# Designing a nanobody against a bacterial ester cyclase

The target is a bacterial ester cyclase: MSAETNKQLVQLWILEGWNKNKNKEVIEQVFAQNWIDGNPSFTDQPQGIEGALYFVNVYRNIFPDIQFELTHIISDEKFVTFRFVAEATHQGEFMGINPTGKRVKFSGIVIHRVENNRFVETWNEIDLLGIKNQLEKN

The starting nanobody, numbered sequentially along its chain: EVQLVESGGGVVQPGGSLRLSCVASRITLSNYIMAWYRQTPGNQRDWLATILINGEGLYADSVKGRFTVSRDNAKNTVYLQMNSLRPEDTALYYCRDFRDDYWGQGTLVTVSS

Predicted starting complex, target first:
């Protein structure tokens, strides 16, 4: 495992997967089958790689046109972390708020633990309050 | 404009080996993430292997340990070395340019006694 390989996994996942709406095609290439959500966001999230796909589907349903900019990627041989800025149109229910059609811009930081060139465990910190405040603004 | 041409397919006995080649025109493969897929009739294409820009390979569990992806930048070529072939490896094999989403036309591998 190398820091450069780990950064390329992130670039593949975000730029080819998320930004081109090809998550289903890319997920098995970058995620381990026994992947662990290190801080689960959803009570009904499945175990393993299906949990990662579940996470993707939730956000894709809320933000079908989401686009990510990778502002920072930092890695050693075991962990890769990235900061993103995302832009999207609010088209699905989010935290009890029905679709508004508003454009939102928000950021987050993600840490992946990498083994055998796969994400094996992930921690997400997403500015959800920033999204909610934008959606509730007049 | 961009063409990917696979070759090296053929008929082989179970347990045998083949090396597939994917030669590109109009792009420099060292700048690209490339992948191999295969397809049987009536099914979707299955991902097999991806070669990252730094030369590191990613593999589907079904082929890990038997298949190896590599590249030769001087020949602008990506390879799939297939060892310990089984009848279920019989398929049409494709290479793919992930960045611009180009596909080759495929090379047929048949594993039979």

Every structure and binding outcome here comes from computation rather than measurement.

## 1. N54V+R99K

The starting design is our first reference. Its Asn54, in CDR2, hydrogen-bonds to the target's Thr5 and rests against Gln8, while its Arg99, in CDR3, makes a backbone hydrogen bond to the target's Lys20. What effect should we expect from N54V+R99K?

The pair is expected to enhance binding, so this candidate becomes the reference. Val54 gives up the bond to Thr5 but stays against Gln8 and adds a backbone hydrogen bond to it. Lys99 keeps the bond to Lys20. Elsewhere, the binder's Tyr37 gains a hydrogen bond to the target's Glu25, and its Phe98 loses touch with Val26. Valine may fit well against the target's helix, but we cannot divide the credit between the replacements.

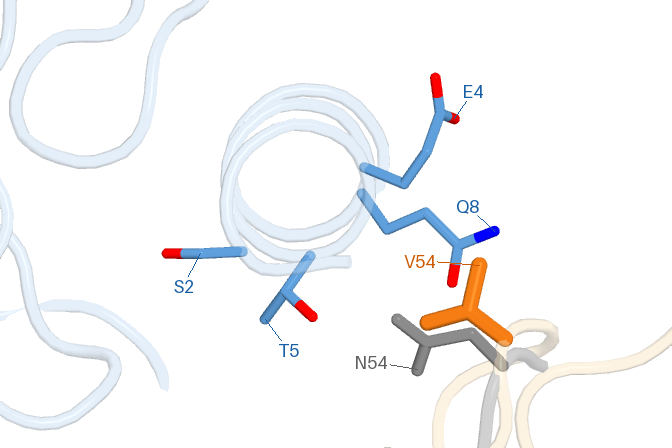
N54V near the target's Glu4, Thr5 and Gln8, with the old side chain in gray, the new one in orange and target residues in blue. Only one of the repeated predictions is pictured each time, with dashes for its possible hydrogen bonds; some don't hold up in repeat predictions, and the text doesn't count them.

## 2. E56K

The binder's Glu56, in CDR2, lies against the target's Thr5 and Asn117 and hydrogen-bonds to the latter. What is the binding outcome of reversing its charge with E56K?

The prediction is a large reduction. Lys56 touches the same residues, but the hydrogen bond is gone. Glutamate can accept a hydrogen bond with its side chain and lysine cannot, so the site probably needs an acceptor, a negative charge or both.

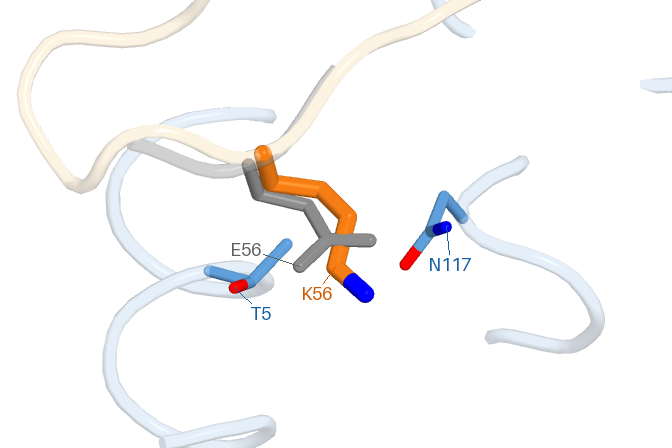
E56K beside the target's Thr5 and Asn117.

## 3. F98L

In CDR3, Phe98 presses against the target's Glu16 and Gln29, and its backbone hydrogen-bonds to Lys20. Is complex formation favored or disfavored by F98L?

It is strongly disfavored in the model. Leu98 retains only the backbone bond. Leucine is also hydrophobic, but it apparently lacks the reach and broad face that let the ring span this surface.

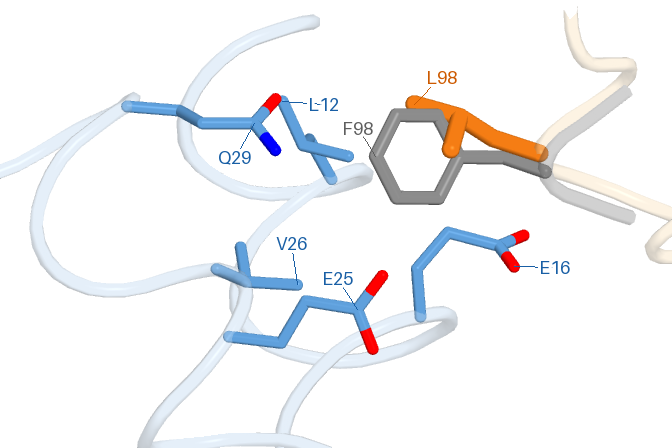
F98L among the target's Leu12, Glu16, Glu25, Val26 and Gln29.

## 4. G57E+L58N

In CDR2, Gly57 only grazes the target's Asn117, while Leu58 nestles against Leu9 and Asn117. Does G57E+L58N leave us with a worse binder than the reference?

Yes, it is predicted to bind far worse. The candidate finds no reliable position on the target, so we have no new contacts to interpret. Losing glycine's flexibility could be costly, as could losing leucine's hydrophobic surface.

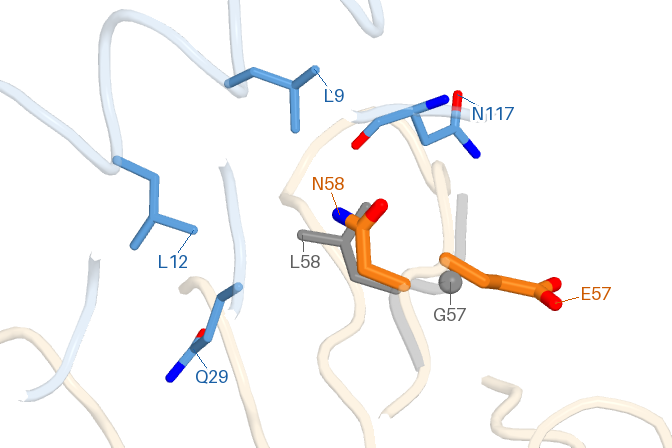
G57E+L58N laid onto the reference pose, near the target's Leu9, Leu12, Gln29 and Asn117.

## 5. R96Y

Arg96, in CDR3, forms a salt bridge with the target's Glu25 but also sits near the positively charged Lys22. Which should bind more strongly, the R96Y candidate or the reference?

The candidate appears stronger in the prediction and becomes the reference. Tyr96 hydrogen-bonds to Lys22, while the salt bridge disappears, along with the bond from the binder's Tyr37 to Glu25. Relief from repulsion plausibly outweighs those losses. When you see a salt bridge, check the other charges around it too.

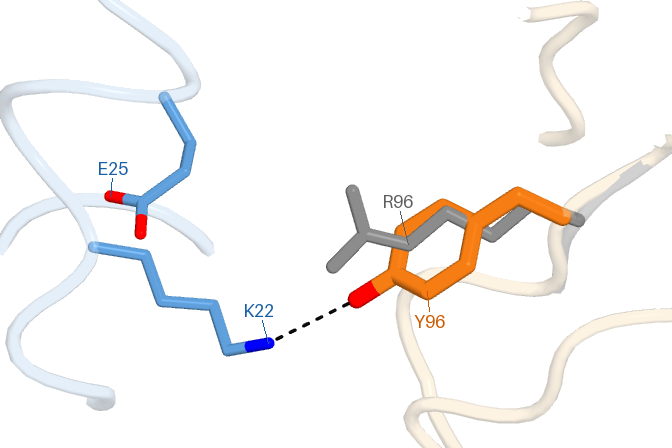
R96Y beside the target's Lys22 and Glu25.

## 6. Y59I

Tyr59, in CDR2, makes a backbone hydrogen bond to the target's Arg118. How is Y59I expected to affect binding?

It is expected to have essentially no effect, so the reference stands. Ile59 makes the same bond. Because that contact uses the main chain, the aromatic ring seems dispensable.

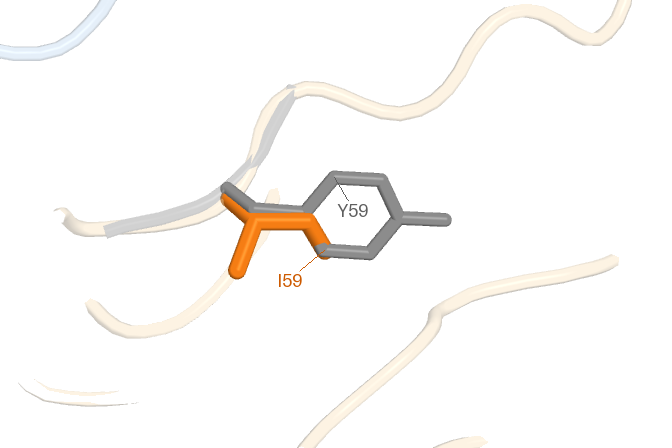
Y59I, with no target residue close enough to be drawn.

## 7. V54I

In the current reference, Val54 touches the target's Glu4 and Gln8 and keeps its backbone bond to Gln8. What happens to binding with the slightly larger side chain of V54I?

No meaningful shift is predicted, and we keep valine. Ile54 preserves these contacts and also reaches Thr5, while the binder's Glu56 fits less closely against Asn117. There seems to be room for an extra carbon, but no net reward for it.

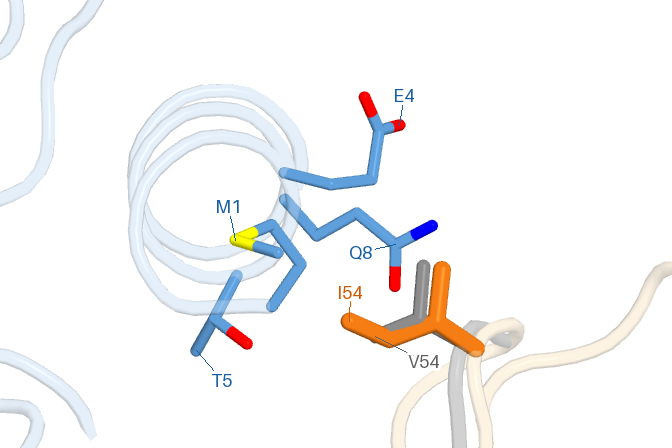
V54I near the target's Glu4, Thr5 and Gln8.

## 8. L52N+V54S

Leu52, also in CDR2, leans on the target's Gln8, which Val54 contacts along with Glu4. Does making both binder residues polar with L52N+V54S favor or disfavor the complex?

The computed complex is heavily disfavored. The nanobody adopts a different pose, in which Asn52 and Ser54 both hydrogen-bond to the target's Glu16. These bonds evidently do not make up for leaving Gln8. The nonpolar pair may help hold the loop on its original site, though neither replacement is isolated here.

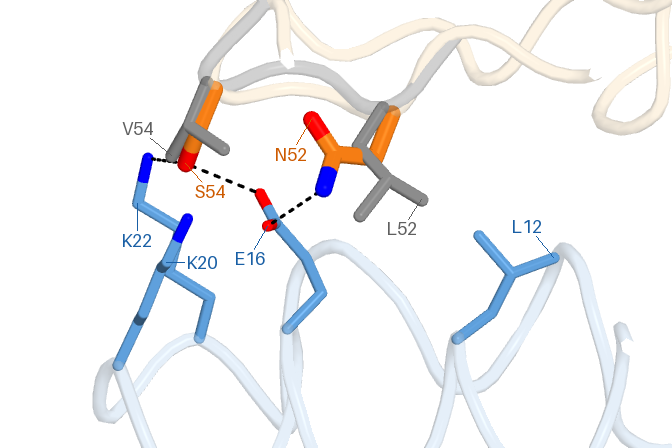
L52N+V54S with the old binder laid onto the new pose, near the target's Leu12, Glu16, Lys20 and Lys22.

## 9. L52I

Now take Leu52 alone, with its contact to the target's Gln8. Is the binder any worse after L52I, which swaps leucine for its isomer?

Yes, its predicted binding is much worse. Ile52 still touches Gln8 and adds Thr5, but the binder's Phe98 loses its contact with the target's Leu12. These changes hardly explain so large a drop. Isoleucine branches closer to the backbone, which may disturb the fit.

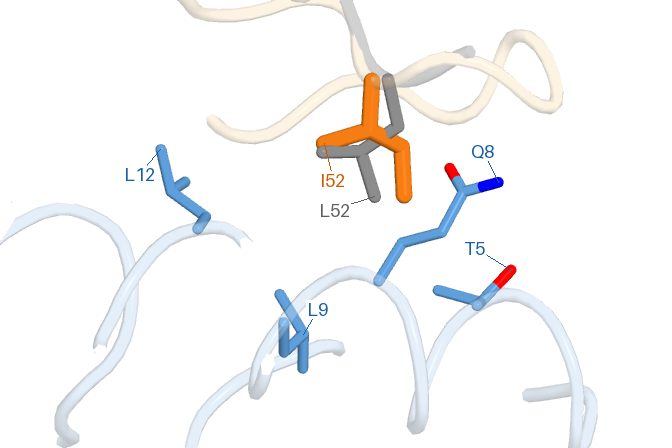
L52I among the target's Thr5, Gln8, Leu9 and Leu12.

## 10. E56L+Y59R

The binder's Glu56 touches the target's Thr5 and hydrogen-bonds to Asn117, while Tyr59 bonds through its backbone to Arg118. How does E56L+Y59R rank against the reference?

The reference is predicted to bind far more strongly. Arg59 keeps the backbone bond, and Leu56 touches Thr5 and Asn117 without hydrogen-bonding. This echoes E56K and makes the loss of glutamate a likely cause, although a new positive charge near Arg118 could contribute.

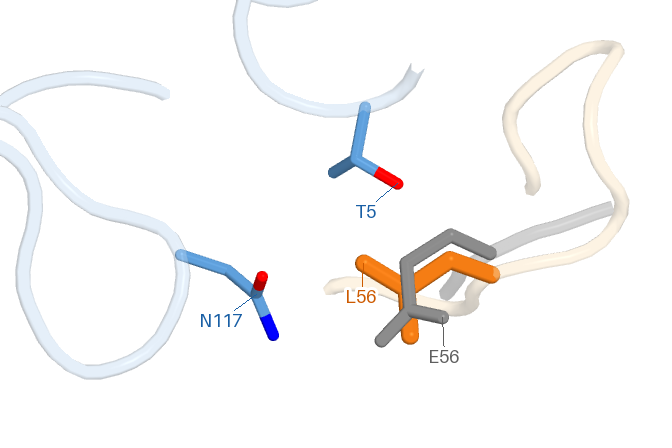
E56L beside the target's Thr5 and Asn117.

## 11. L58R+D101E

Leu58 sits against the target's Leu9 and Asn117, and Asp101, in CDR3, forms a salt bridge with Lys22. What do you expect L58R+D101E to do to binding?

It is expected to diminish binding sharply, and the pose changes. Arg58 hydrogen-bonds to the backbone of the target's Gln29 but lies against Arg118, a like charge. Glu101 merely brushes Lys20, with no bridge to Lys22. Both the repulsion and the missing bridge are plausible costs.

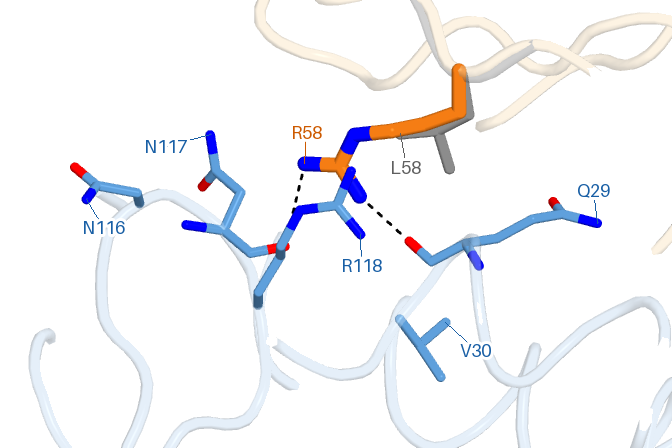
L58R with the old binder laid onto the new pose, near the target's Gln29, Asn117 and Arg118.

## 12. V54A

Return to Val54, which rests on the target's Glu4 and Gln8. What is the outcome of trimming it with V54A?

Predicted binding falls steeply. Ala54 keeps the backbone bond to Gln8 but loses the packing against both residues. Since isoleucine is tolerated and alanine is not, this position appears to need enough bulk to reach the helix.

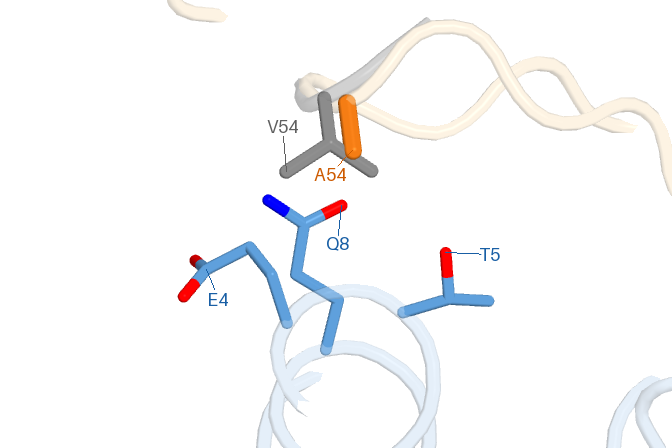
V54A near the target's Glu4, Thr5 and Gln8.

## 13. D101G

The binder's Asp101 pairs its negative charge with the target's Lys22. Is complex formation helped or hindered when D101G removes the side chain?

The model finds it hindered. Gly101 makes no lasting contact with the target. This single replacement suggests that the salt bridge is useful, though glycine may also loosen the loop.

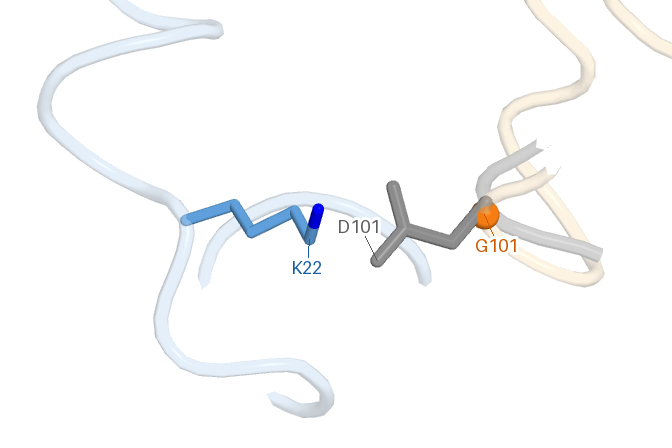
D101G beside the target's Lys22.

## 14. L58N+K99T

Leu58 contacts the target's Leu9 and Asn117, and Lys99 makes a backbone bond to Lys20. Is the L58N+K99T candidate a poorer binder than the reference?

Yes, by a wide margin in the prediction. Thr99 keeps its backbone bond, while Asn58 trades leucine's packing for hydrogen bonds to the backbones of Gln29 and Asn117. The binder's Leu52 gains contact with Leu9 and its Phe98 with Gln29, but Glu56 sits less snugly on Asn117. Every candidate that puts a polar residue at position 58 fares badly, suggesting that Leu9 needs a hydrophobic partner. Each carries a second replacement, however, so the case is not settled.

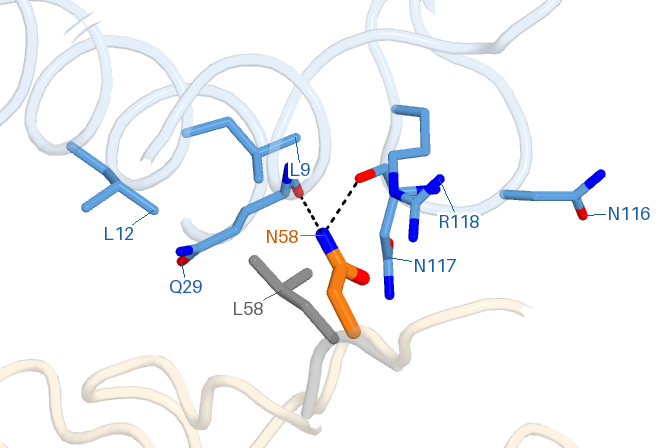
L58N near the target's Leu9, Gln29, Asn117 and Arg118.

## 15. I33F

Ile33, in CDR1, touches the target's Leu12. Between the I33F candidate and the reference, which binds more strongly?

The candidate is predicted to be stronger and becomes the reference. Phe33 keeps Leu12 and extends to Gln8, Gln11 and Glu16. The binder's Tyr96 loses its hydrogen bond to Lys22, and Glu56 loses some packing against Asn117, but the ring's wider coverage of the helix probably more than compensates.

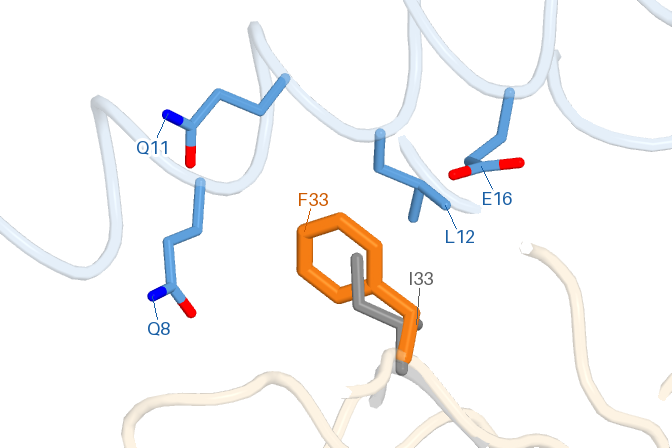
I33F against the target's Gln8, Gln11, Leu12 and Glu16.

## What does this target want from a binder?

The best design carries I33F+N54V+R96Y+R99K. It has a confidently modelled interface and is predicted to bind far better than the starting nanobody.

Its sequence is: EVQLVESGGGVVQPGGSLRLSCVASRITLSNYFMAWYRQTPGNQRDWLATILIVGEGLYADSVKGRFTVSRDNAKNTVYLQMNSLRPEDTALYYCYDFKDDYWGQGTLVTVSS

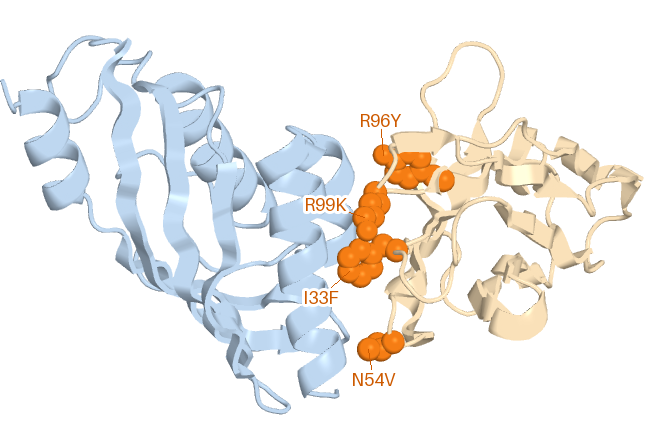
The final complex, with the target in pale blue, the binder in pale orange and side chains that differ from the start as orange spheres.

The predictions favor well-fitted hydrophobic side chains along the target's helix from Glu4 to Glu16. On the binder, that means phenylalanine at 33 and 98, leucine at 52, valine or isoleucine at 54, and probably leucine at 58. Shape appears to matter as much as hydrophobicity, so avoid leucine at 98, isoleucine at 52 and alanine at 54.

Around that surface, they favor Glu56 as a hydrogen-bond partner for the target's Asn117 and Asp101 as a charge partner for its Lys22. Neutral tyrosine is preferred to arginine at binder position 96, even though its hydrogen bond does not persist. Be wary of positive charge near the target's Lys22 and Arg118, and of giving up packing for new hydrogen bonds.

Binder positions 53, 59 and 99 hold the target through their backbones, and 59 accepts isoleucine as readily as tyrosine. The framework residues Tyr37, Trp47 and Thr50 all hydrogen-bond to the target's Gln29 in the final model, but no candidate tests their contribution.